The target is an HPt domain-containing protein.

Target sequence: MSNLEHVRVLSQDEPVRLDPDRLQELYKQLGEAGAEDVVCRAMEELAVRLSHTERLFRQHKLVEMRKAARSLTGIADQIGMNDLSRVAGDVTRCIDARDAVALAATLSRLLRIGERSLTAIWDMQDVPV

Starting minibinder sequence: SEENAGLTEAQLAAKARRYRRRMKRFFDILEEGMRTLDEEAFLAAVEQAIEDDPESEGPAEFMVDTFRRRLAALQ

Predicted complex (target, then binder):
């Protein structure tokens, strides 16, 4: 069975962009190579922490999950992933509100936006190899 | 971070290119896995990527979790 529509949805991501002002600040502070290294390192760390956040949710470890989500906001802010940072903040607010339904829905949104954010950067960075 | 202290610009650029290739490889593997829906082949490709670059194990977990979540959603 072919699921080409599902593949198209995955490959036709919603536009997600790094904040150009934040990138300019990184380039000014660190130079091109330094800024690229920070961005690539942050992207890898975001992937690790997104998986960790989901795992903690499945284990019902909400205190640790809240800490992981707060870490995501910091890393996302560092490289200007503003939508990801905002939704990670929403996760912490859902935990604080003890709203299990909103938490589950917001986690799903976090993972989707996280995937799209990480994917969109590679689509935008069309650097010859 | 302080771990980049002392690296030349060329060394930083090479490090950045390595990180970019690593992440691109995983997203390519995920895209192929979603096209074929062959979990065994997908996991084998991820394992090969980790063997080629052991530092990639952390990001690989997110890719595996993403694939499995999307595969389950198709059921």
């Amino acid at each position: 069975m072919s699921n080409l529509e599902h593949v198209r949805v995955l490959s036709q991501d919603e536009p997600v962009r790094l904040d150009p002002d934040r990138l300019q600040e990184l380039y000014k502070q660190l130079g091109e190579a330094g800024a690229e290294d920070v961005v690539c390192r942050a992207m890898e760390e975001l992937a690790v922490r997104l998986s960790h956040t989901e795992r903690l949710f499945r284990q019902h470890k909400l205190v640790e999950m809240r800490k992981a989500a707060r870490s995501l906001t910091g890393i996302a802010d560092q490289i200007g992933m503003n939508d990801l940072s905002r939704v990670a903040g929403d996760v912490t607010r859902c935990i604080d509100a003890r709203d299990a339904v909103a938490l589950a829905a917001t986690l799903s949104r976090l993972l989707r936006i996280g995937e799209r954010s990480l994917t969109a950067i590679w689509d935008m960075q069309d650097v010859p190899v | 971070s302080e771990e980049n202290a002392g690296l030349t610009e060329a060394q930083l650029a090479a490090k950045a290119r390595r990180y970019r290739r690593r992440m691109k490889r995983f997203f390519d593997i995920l895209e192929e896995g979603m096209r074929t829906l062959d979990e065994e082949a997908f996991l084998a490709a991820v394992e090969q990527a980790i063997e080629d670059d052991p530092e990639s194990e952390g990001p690989a977990e997110f890719m595996v979790d993403t694939f499995r979540r999307r595969l389950a959603a198709l059921q």

All structures and outcomes described here are computed predictions, not laboratory measurements.

## Variant 1: R20T

In the starting design, which serves as the first parent, R20 on binder helix 1 lies against target C40, W122 and Q125 and hydrogen bonds to the Q125 backbone. Replacing it with threonine is predicted to impair binding. The variant has no reliable placement on the target, so its contacts are unknown. Threonine is probably too short to match arginine's reach.

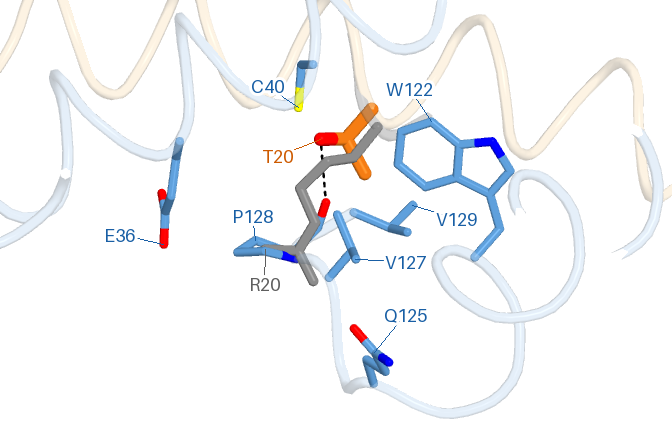
R20T near target E36, C40, W122 and Q125, with the old side chain gray, the new one orange and target residues blue. In every panel, a dashed line is a polar contact in that particular model; only those that persist from model to model count as bonds in the text.

## Variant 2: R22F

Binder R22, also on helix 1, rests against target E44 and forms a salt bridge with it. With phenylalanine here, computed binding goes down, and the arrangement of the complex becomes uncertain. A likely reason is that a neutral ring cannot replace the positive charge facing the glutamate.

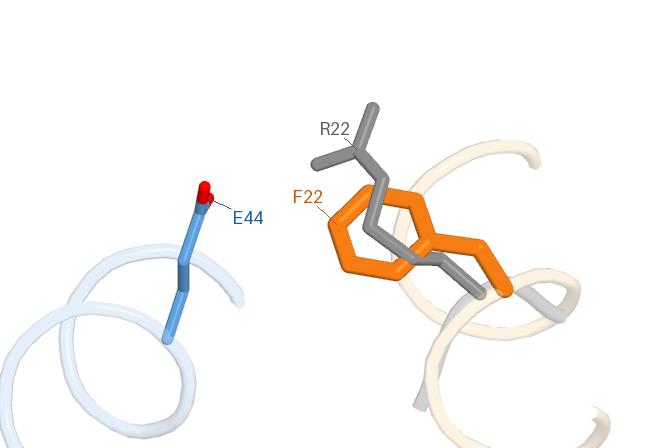
R22F beside target E44.

## Variant 3: F62W

This mutation enlarges F62 on binder helix 3, which contacts target A47, L50, E115 and L118 and makes a backbone hydrogen bond to S51. The change is computed to be unfavorable. No dependable bound structure emerges, but tryptophan's fused rings may be too broad for this largely nonpolar site.

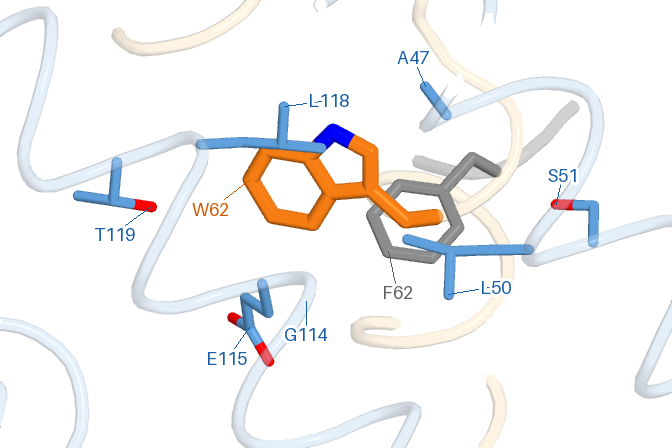
F62W overlaid on the parent's pose, among target A47, L50, S51, E115 and L118.

## Variant 4: R20V

Valine takes the place of binder R20, the residue that reaches target C40, W122 and Q125. Computed binding falls, and the binder's position is left unresolved. Valine and threonine have similar shapes but differ in polarity, so their shared result suggests that the problem is the loss of arginine's long, charged side chain.

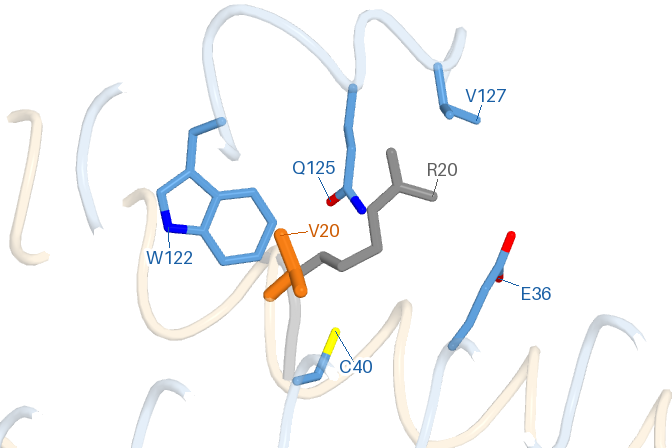
R20V overlaid on the parent's pose, near target E36, C40, W122 and Q125.

## Variant 5: M34W

M34 on binder helix 1 has no consistent contact with the target. Mutating it to tryptophan leaves predicted binding about the same, and the parent keeps methionine. W34 finds no lasting partner either, which probably explains the indifference. Elsewhere, binder L12 takes over from K15 in touching target D37, and binder K24 meets target W122.

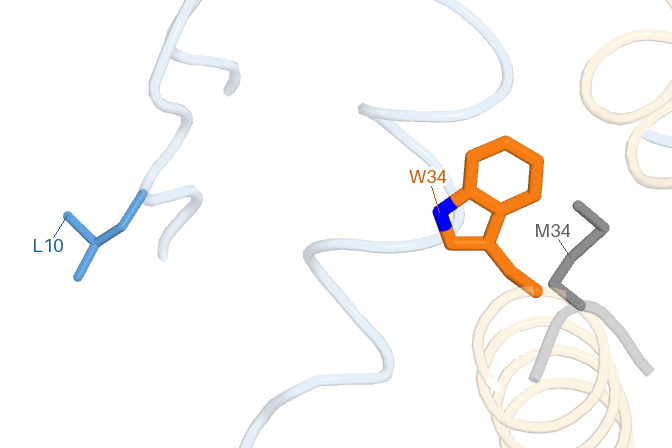
M34W shown with target L10.

## Variant 6: R70M

On helix 3, binder R70 forms a salt bridge with target E115. Substituting methionine is predicted to impair binding, and no trustworthy model of the complex results. Methionine is long and flexible but neutral, which points to charge as the useful property here.

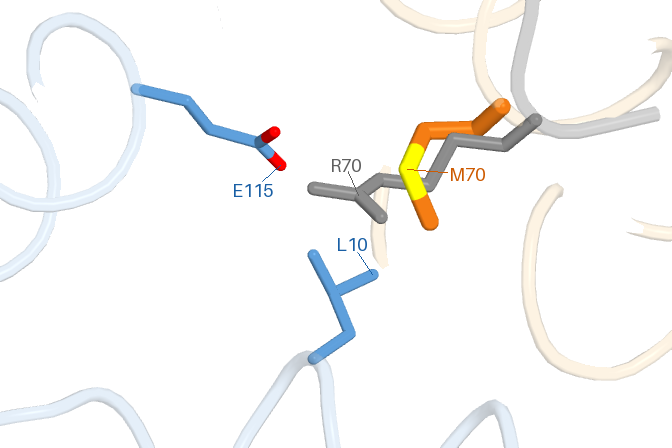
R70M overlaid on the parent's pose, with target L10 and E115.

## Variant 7: K15Y

Binder K15 on helix 1 leans against target D37. Tyrosine at this position is computed to be unfavorable and leaves the binding geometry unclear. Lysine plausibly suits this acidic part of the target even without a formal salt bridge, whereas a bulky neutral ring offers no such attraction.

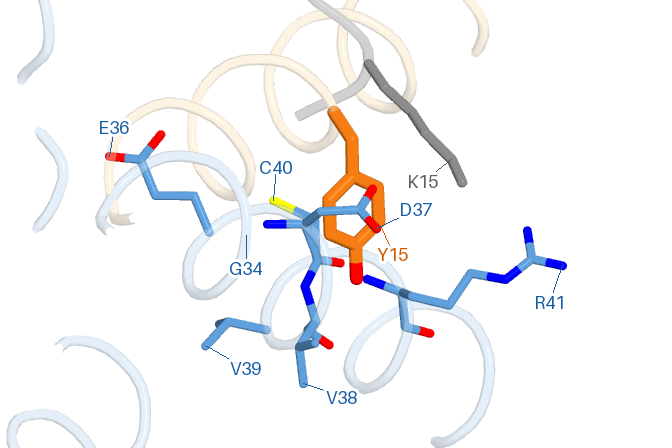
K15Y overlaid on the parent's pose, near target E36, D37 and R41.

## Variant 8: F62L

Leucine replaces the binder's F62 ring, which sits among target A47, L50, E115 and L118. Computed binding goes down, with no well-defined complex to inspect. Since leucine is also hydrophobic, being nonpolar appears to be insufficient. The site may need the length and flat face of a ring.

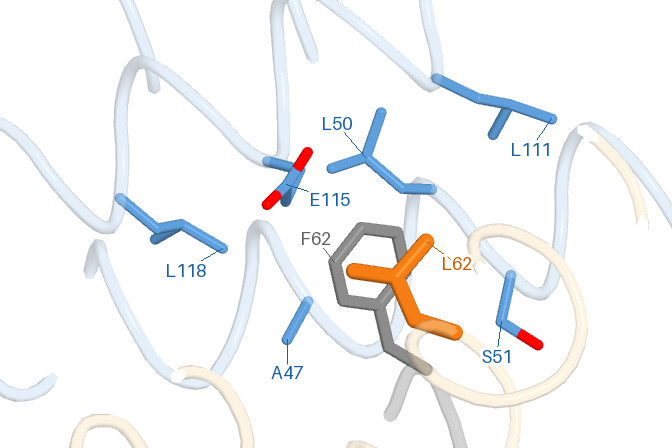
F62L among target A47, L50, S51, E115 and L118.

## Variant 9: R70E

This mutation reverses the charge of binder R70, the salt-bridge partner of target E115. It is predicted to impair binding, and the binder cannot be placed with confidence. Glutamate would be expected to repel E115, although the methionine result suggests that simply losing the positive charge is already costly.

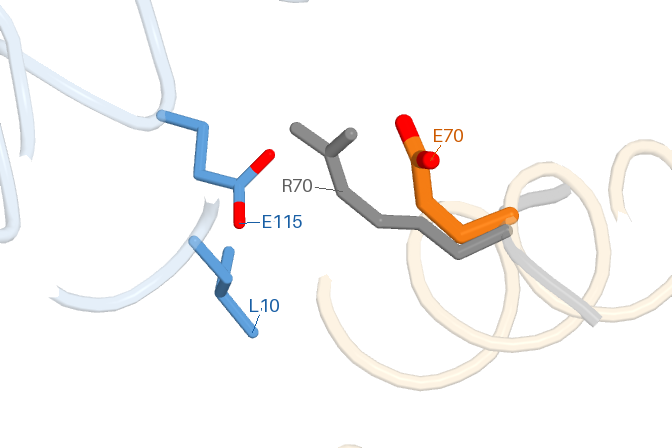
R70E overlaid on the parent's pose, with target L10 and E115.

## Variant 10: F62H

Here histidine stands in for binder F62 at the patch formed by target A47, L50, E115 and L118. The mutation is computed to be unfavorable, and the modelled complex is too uncertain to show new contacts. Histidine is aromatic, but its smaller, more polar ring probably covers the target's leucines poorly.

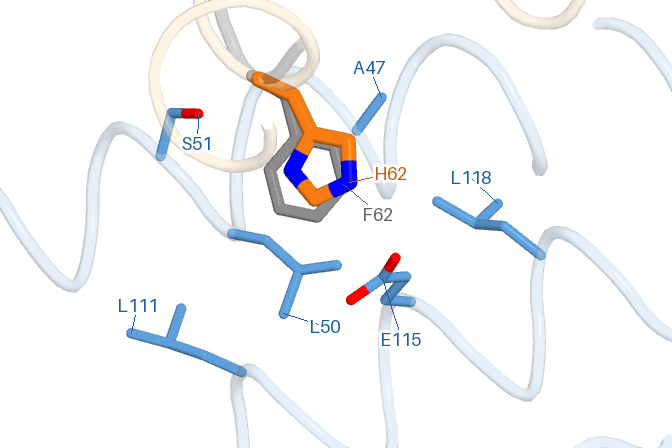
F62H among target A47, L50, S51, E115 and L118.

## Variant 11: F62Y

Tyrosine adds a hydroxyl to the binder's F62 ring, which touches target A47, L50, E115 and L118. Computed binding goes up sharply, and this variant becomes the parent.

Y62 stays against A47, L50 and L118 and now hydrogen bonds to the E115 backbone, while the backbone bond to S51 is no longer seen. Binder K24 also gains contact with target W122, and binder F27 loses contact with L118. Tyrosine probably succeeds because it keeps phenylalanine's ring shape and adds a polar anchor at the tip, a combination that tryptophan, leucine and histidine cannot supply.

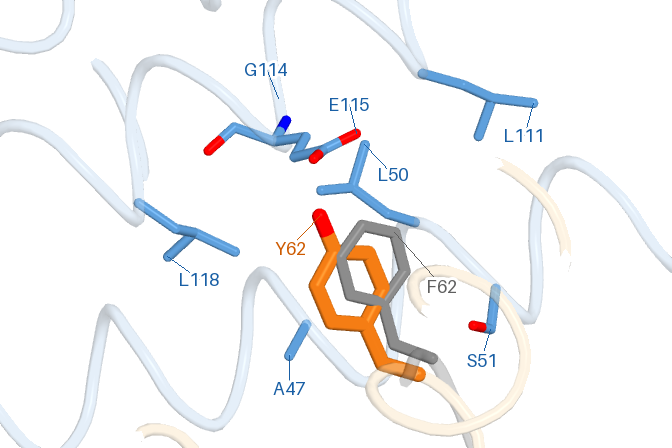
F62Y among target A47, L50, G114, E115 and L118.

## Variant 12: E61S

Binder E61 on helix 3 touches target S51 and forms a salt bridge with R55. Shortening it to serine is predicted to impair binding. S61 only grazes those residues, so the lost charge pair and shorter reach are the likely causes. Elsewhere, binder F27 regains target L118, while binder R20 slips off W122.

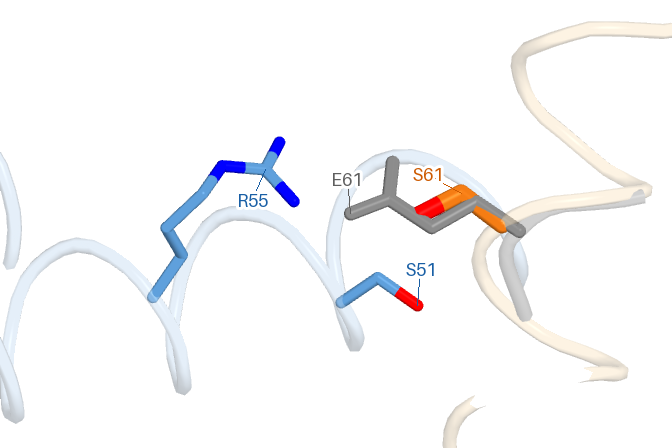
E61S beside target S51 and R55.

## Variant 13: R22Y

Tyrosine replaces binder R22, which still pairs with target E44 in the current parent. Computed binding drops steeply, and the complex no longer has a convincing arrangement. Both aromatic replacements at this position remove the positive charge, and tyrosine's hydroxyl appears unable to make up for the salt bridge, even with Y62 present.

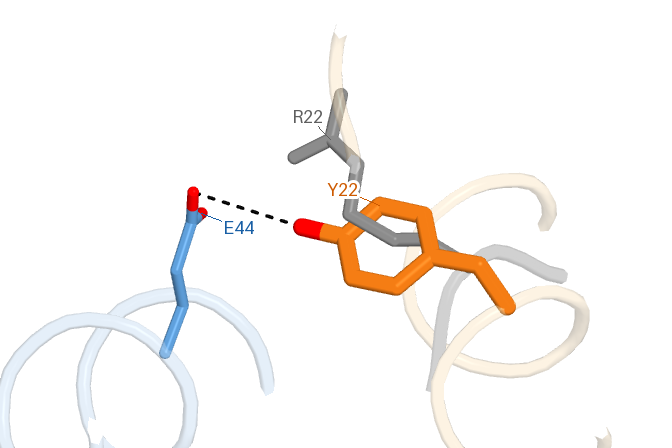
R22Y beside target E44.

## Variant 14: D65L

Binder D65 on helix 3 hydrogen bonds to target S51 but also sits close to the like-charged E54. Leucine here is predicted to improve binding and is carried into the new parent.

L65 nestles against target S51, E54 and L111. Binder R69 trades its salt bridge with E54 for a hydrogen bond to the target's S108 backbone, binder Y62 picks up S51, and binder R20 loses W122. Relief of charge repulsion and added nonpolar contact probably outweigh the lost bonds, though this mutation cannot separate the two effects.

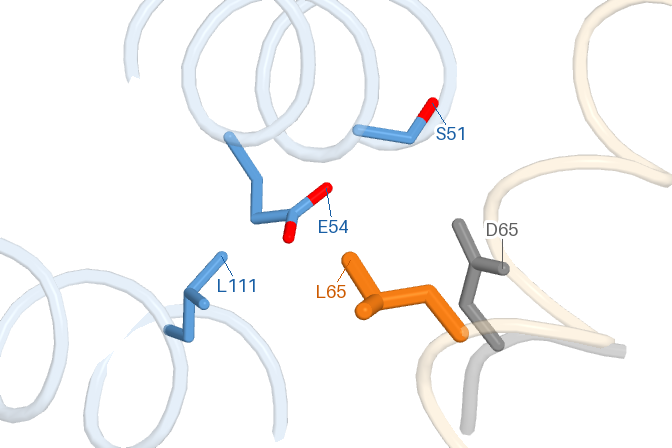
D65L beside target S51, E54 and L111.

## Variant 15: L65F

The binder's new L65, in contact with target S51, E54 and L111, is changed to phenylalanine. This is computed to be strongly unfavorable, so leucine stays.

F65 still touches E54 and L111, but neither it nor binder E61 now rests on S51. Binder R69 leaves the S108 backbone and pairs with target E115. The larger, rigid ring may keep helix 3 from seating well, although these modest shifts do not fully explain so large a drop.

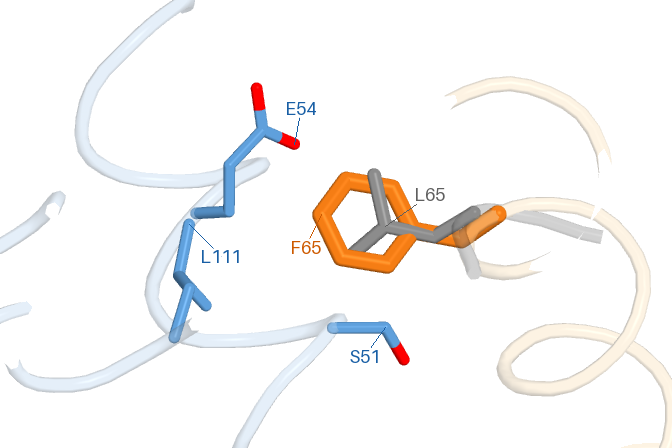
L65F beside target S51, E54 and L111.

## Variant 16: L12I

L12, early in binder helix 1, touches target A33. With its isomer isoleucine, computed binding goes up, and the variant becomes the parent.

I12 touches the same alanine. Farther away, binder E3 settles against target R41 and binder R20 returns to W122, while binder P59 loses contact with target V48. Branching closer to the backbone may adjust how the helix sits, but the local contacts offer no clear explanation.

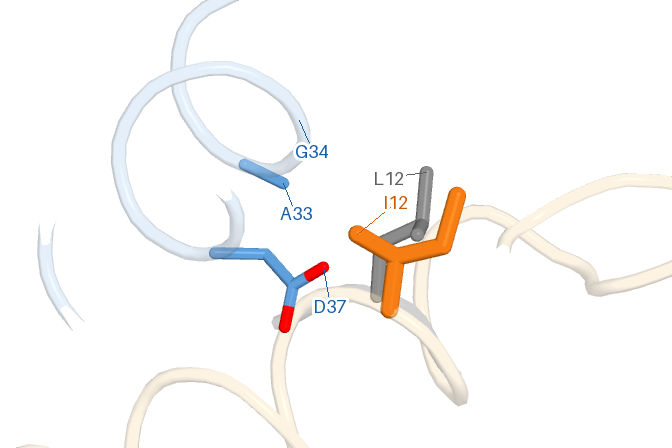
L12I near target A33, G34 and D37.

## Variant 17: S56A

Binder S56 on helix 3 makes no persistent contact with the target. Alanine is computed to be roughly neutral and is not carried forward. A56 likewise stays out of the interface. Contacts from binder K15 to target D37 and from binder M23 to target M43 disappear without an evident cost.

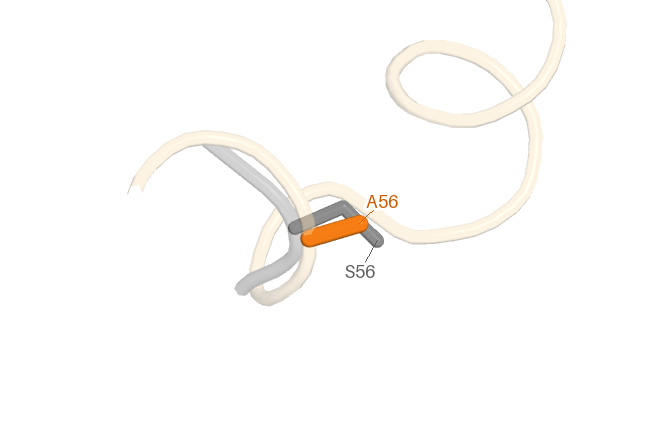
S56A, with no target residue close enough to be drawn.

## Variant 18: M63F

M63 follows Y62 on binder helix 3 but has no stable contact with the target. Phenylalanine here is predicted to improve binding, and the mutation is kept.

F63 does not engage the target either. Binder R69 gains a salt bridge with target E115, and Y62 loses its contact with target S51. The ring might alter packing within the binder and so reposition helix 3, but the contacts do not establish a cause.

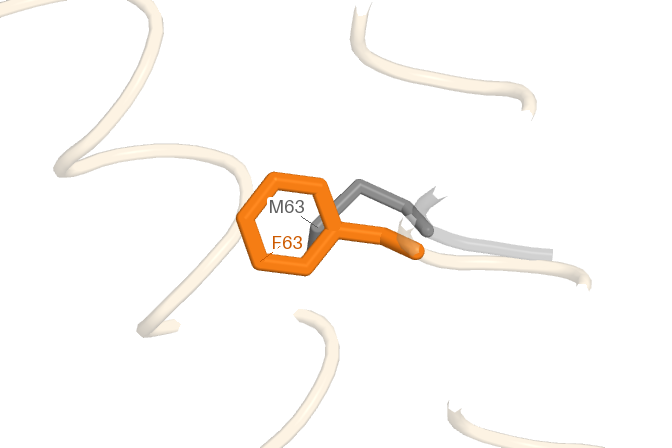
M63F, with no target residue near enough to appear.

## The best design

The best design combines L12I, F62Y, M63F and D65L, and it is predicted to bind far better than the starting design, with a confidently modelled interface.

Its sequence is: SEENAGLTEAQIAAKARRYRRRMKRFFDILEEGMRTLDEEAFLAAVEQAIEDDPESEGPAEYFVLTFRRRLAALQ

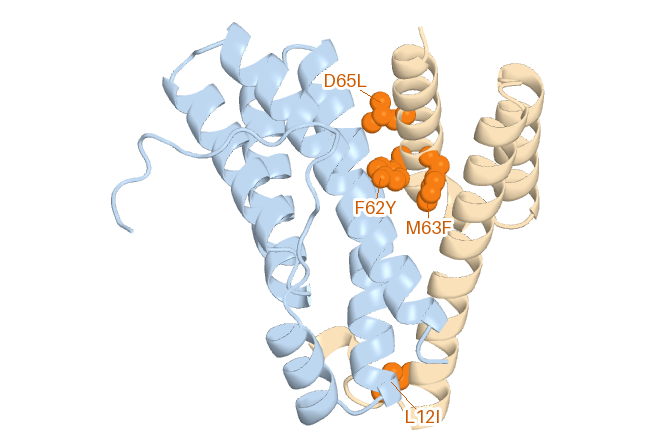
The whole final complex, with the target pale blue, the binder pale orange and side chains that differ from the start as orange spheres.

## What this target wants from a binder

On binder helix 3, the predictions favor closely fitted side chains over sheer bulk. Position 62 does best with tyrosine, which covers target A47, L50 and L118 while bonding to the E115 backbone. Position 65 prefers leucine against target S51, E54 and L111. Phenylalanine at 63 is also favored, apparently indirectly.

Around this patch, the predictions favor long, charged side chains: binder R22 opposite target E44, R70 opposite E115, and E61 opposite R55. Binder R20 reaches the target's Q125 backbone and, in the best design, also pairs with E36. On helix 1, isoleucine is preferred to leucine at position 12. Binder Y19, M23 and F27 cover the target surface around C40, M43 and W122, but no variant tests them.

The changes to avoid, according to these predictions, are short side chains at 20 and 61, neutral aromatic rings at 15 and 22, and loss of the positive charge at 70. Tryptophan, leucine and histidine are disfavored at 62, as are aspartate and phenylalanine at 65.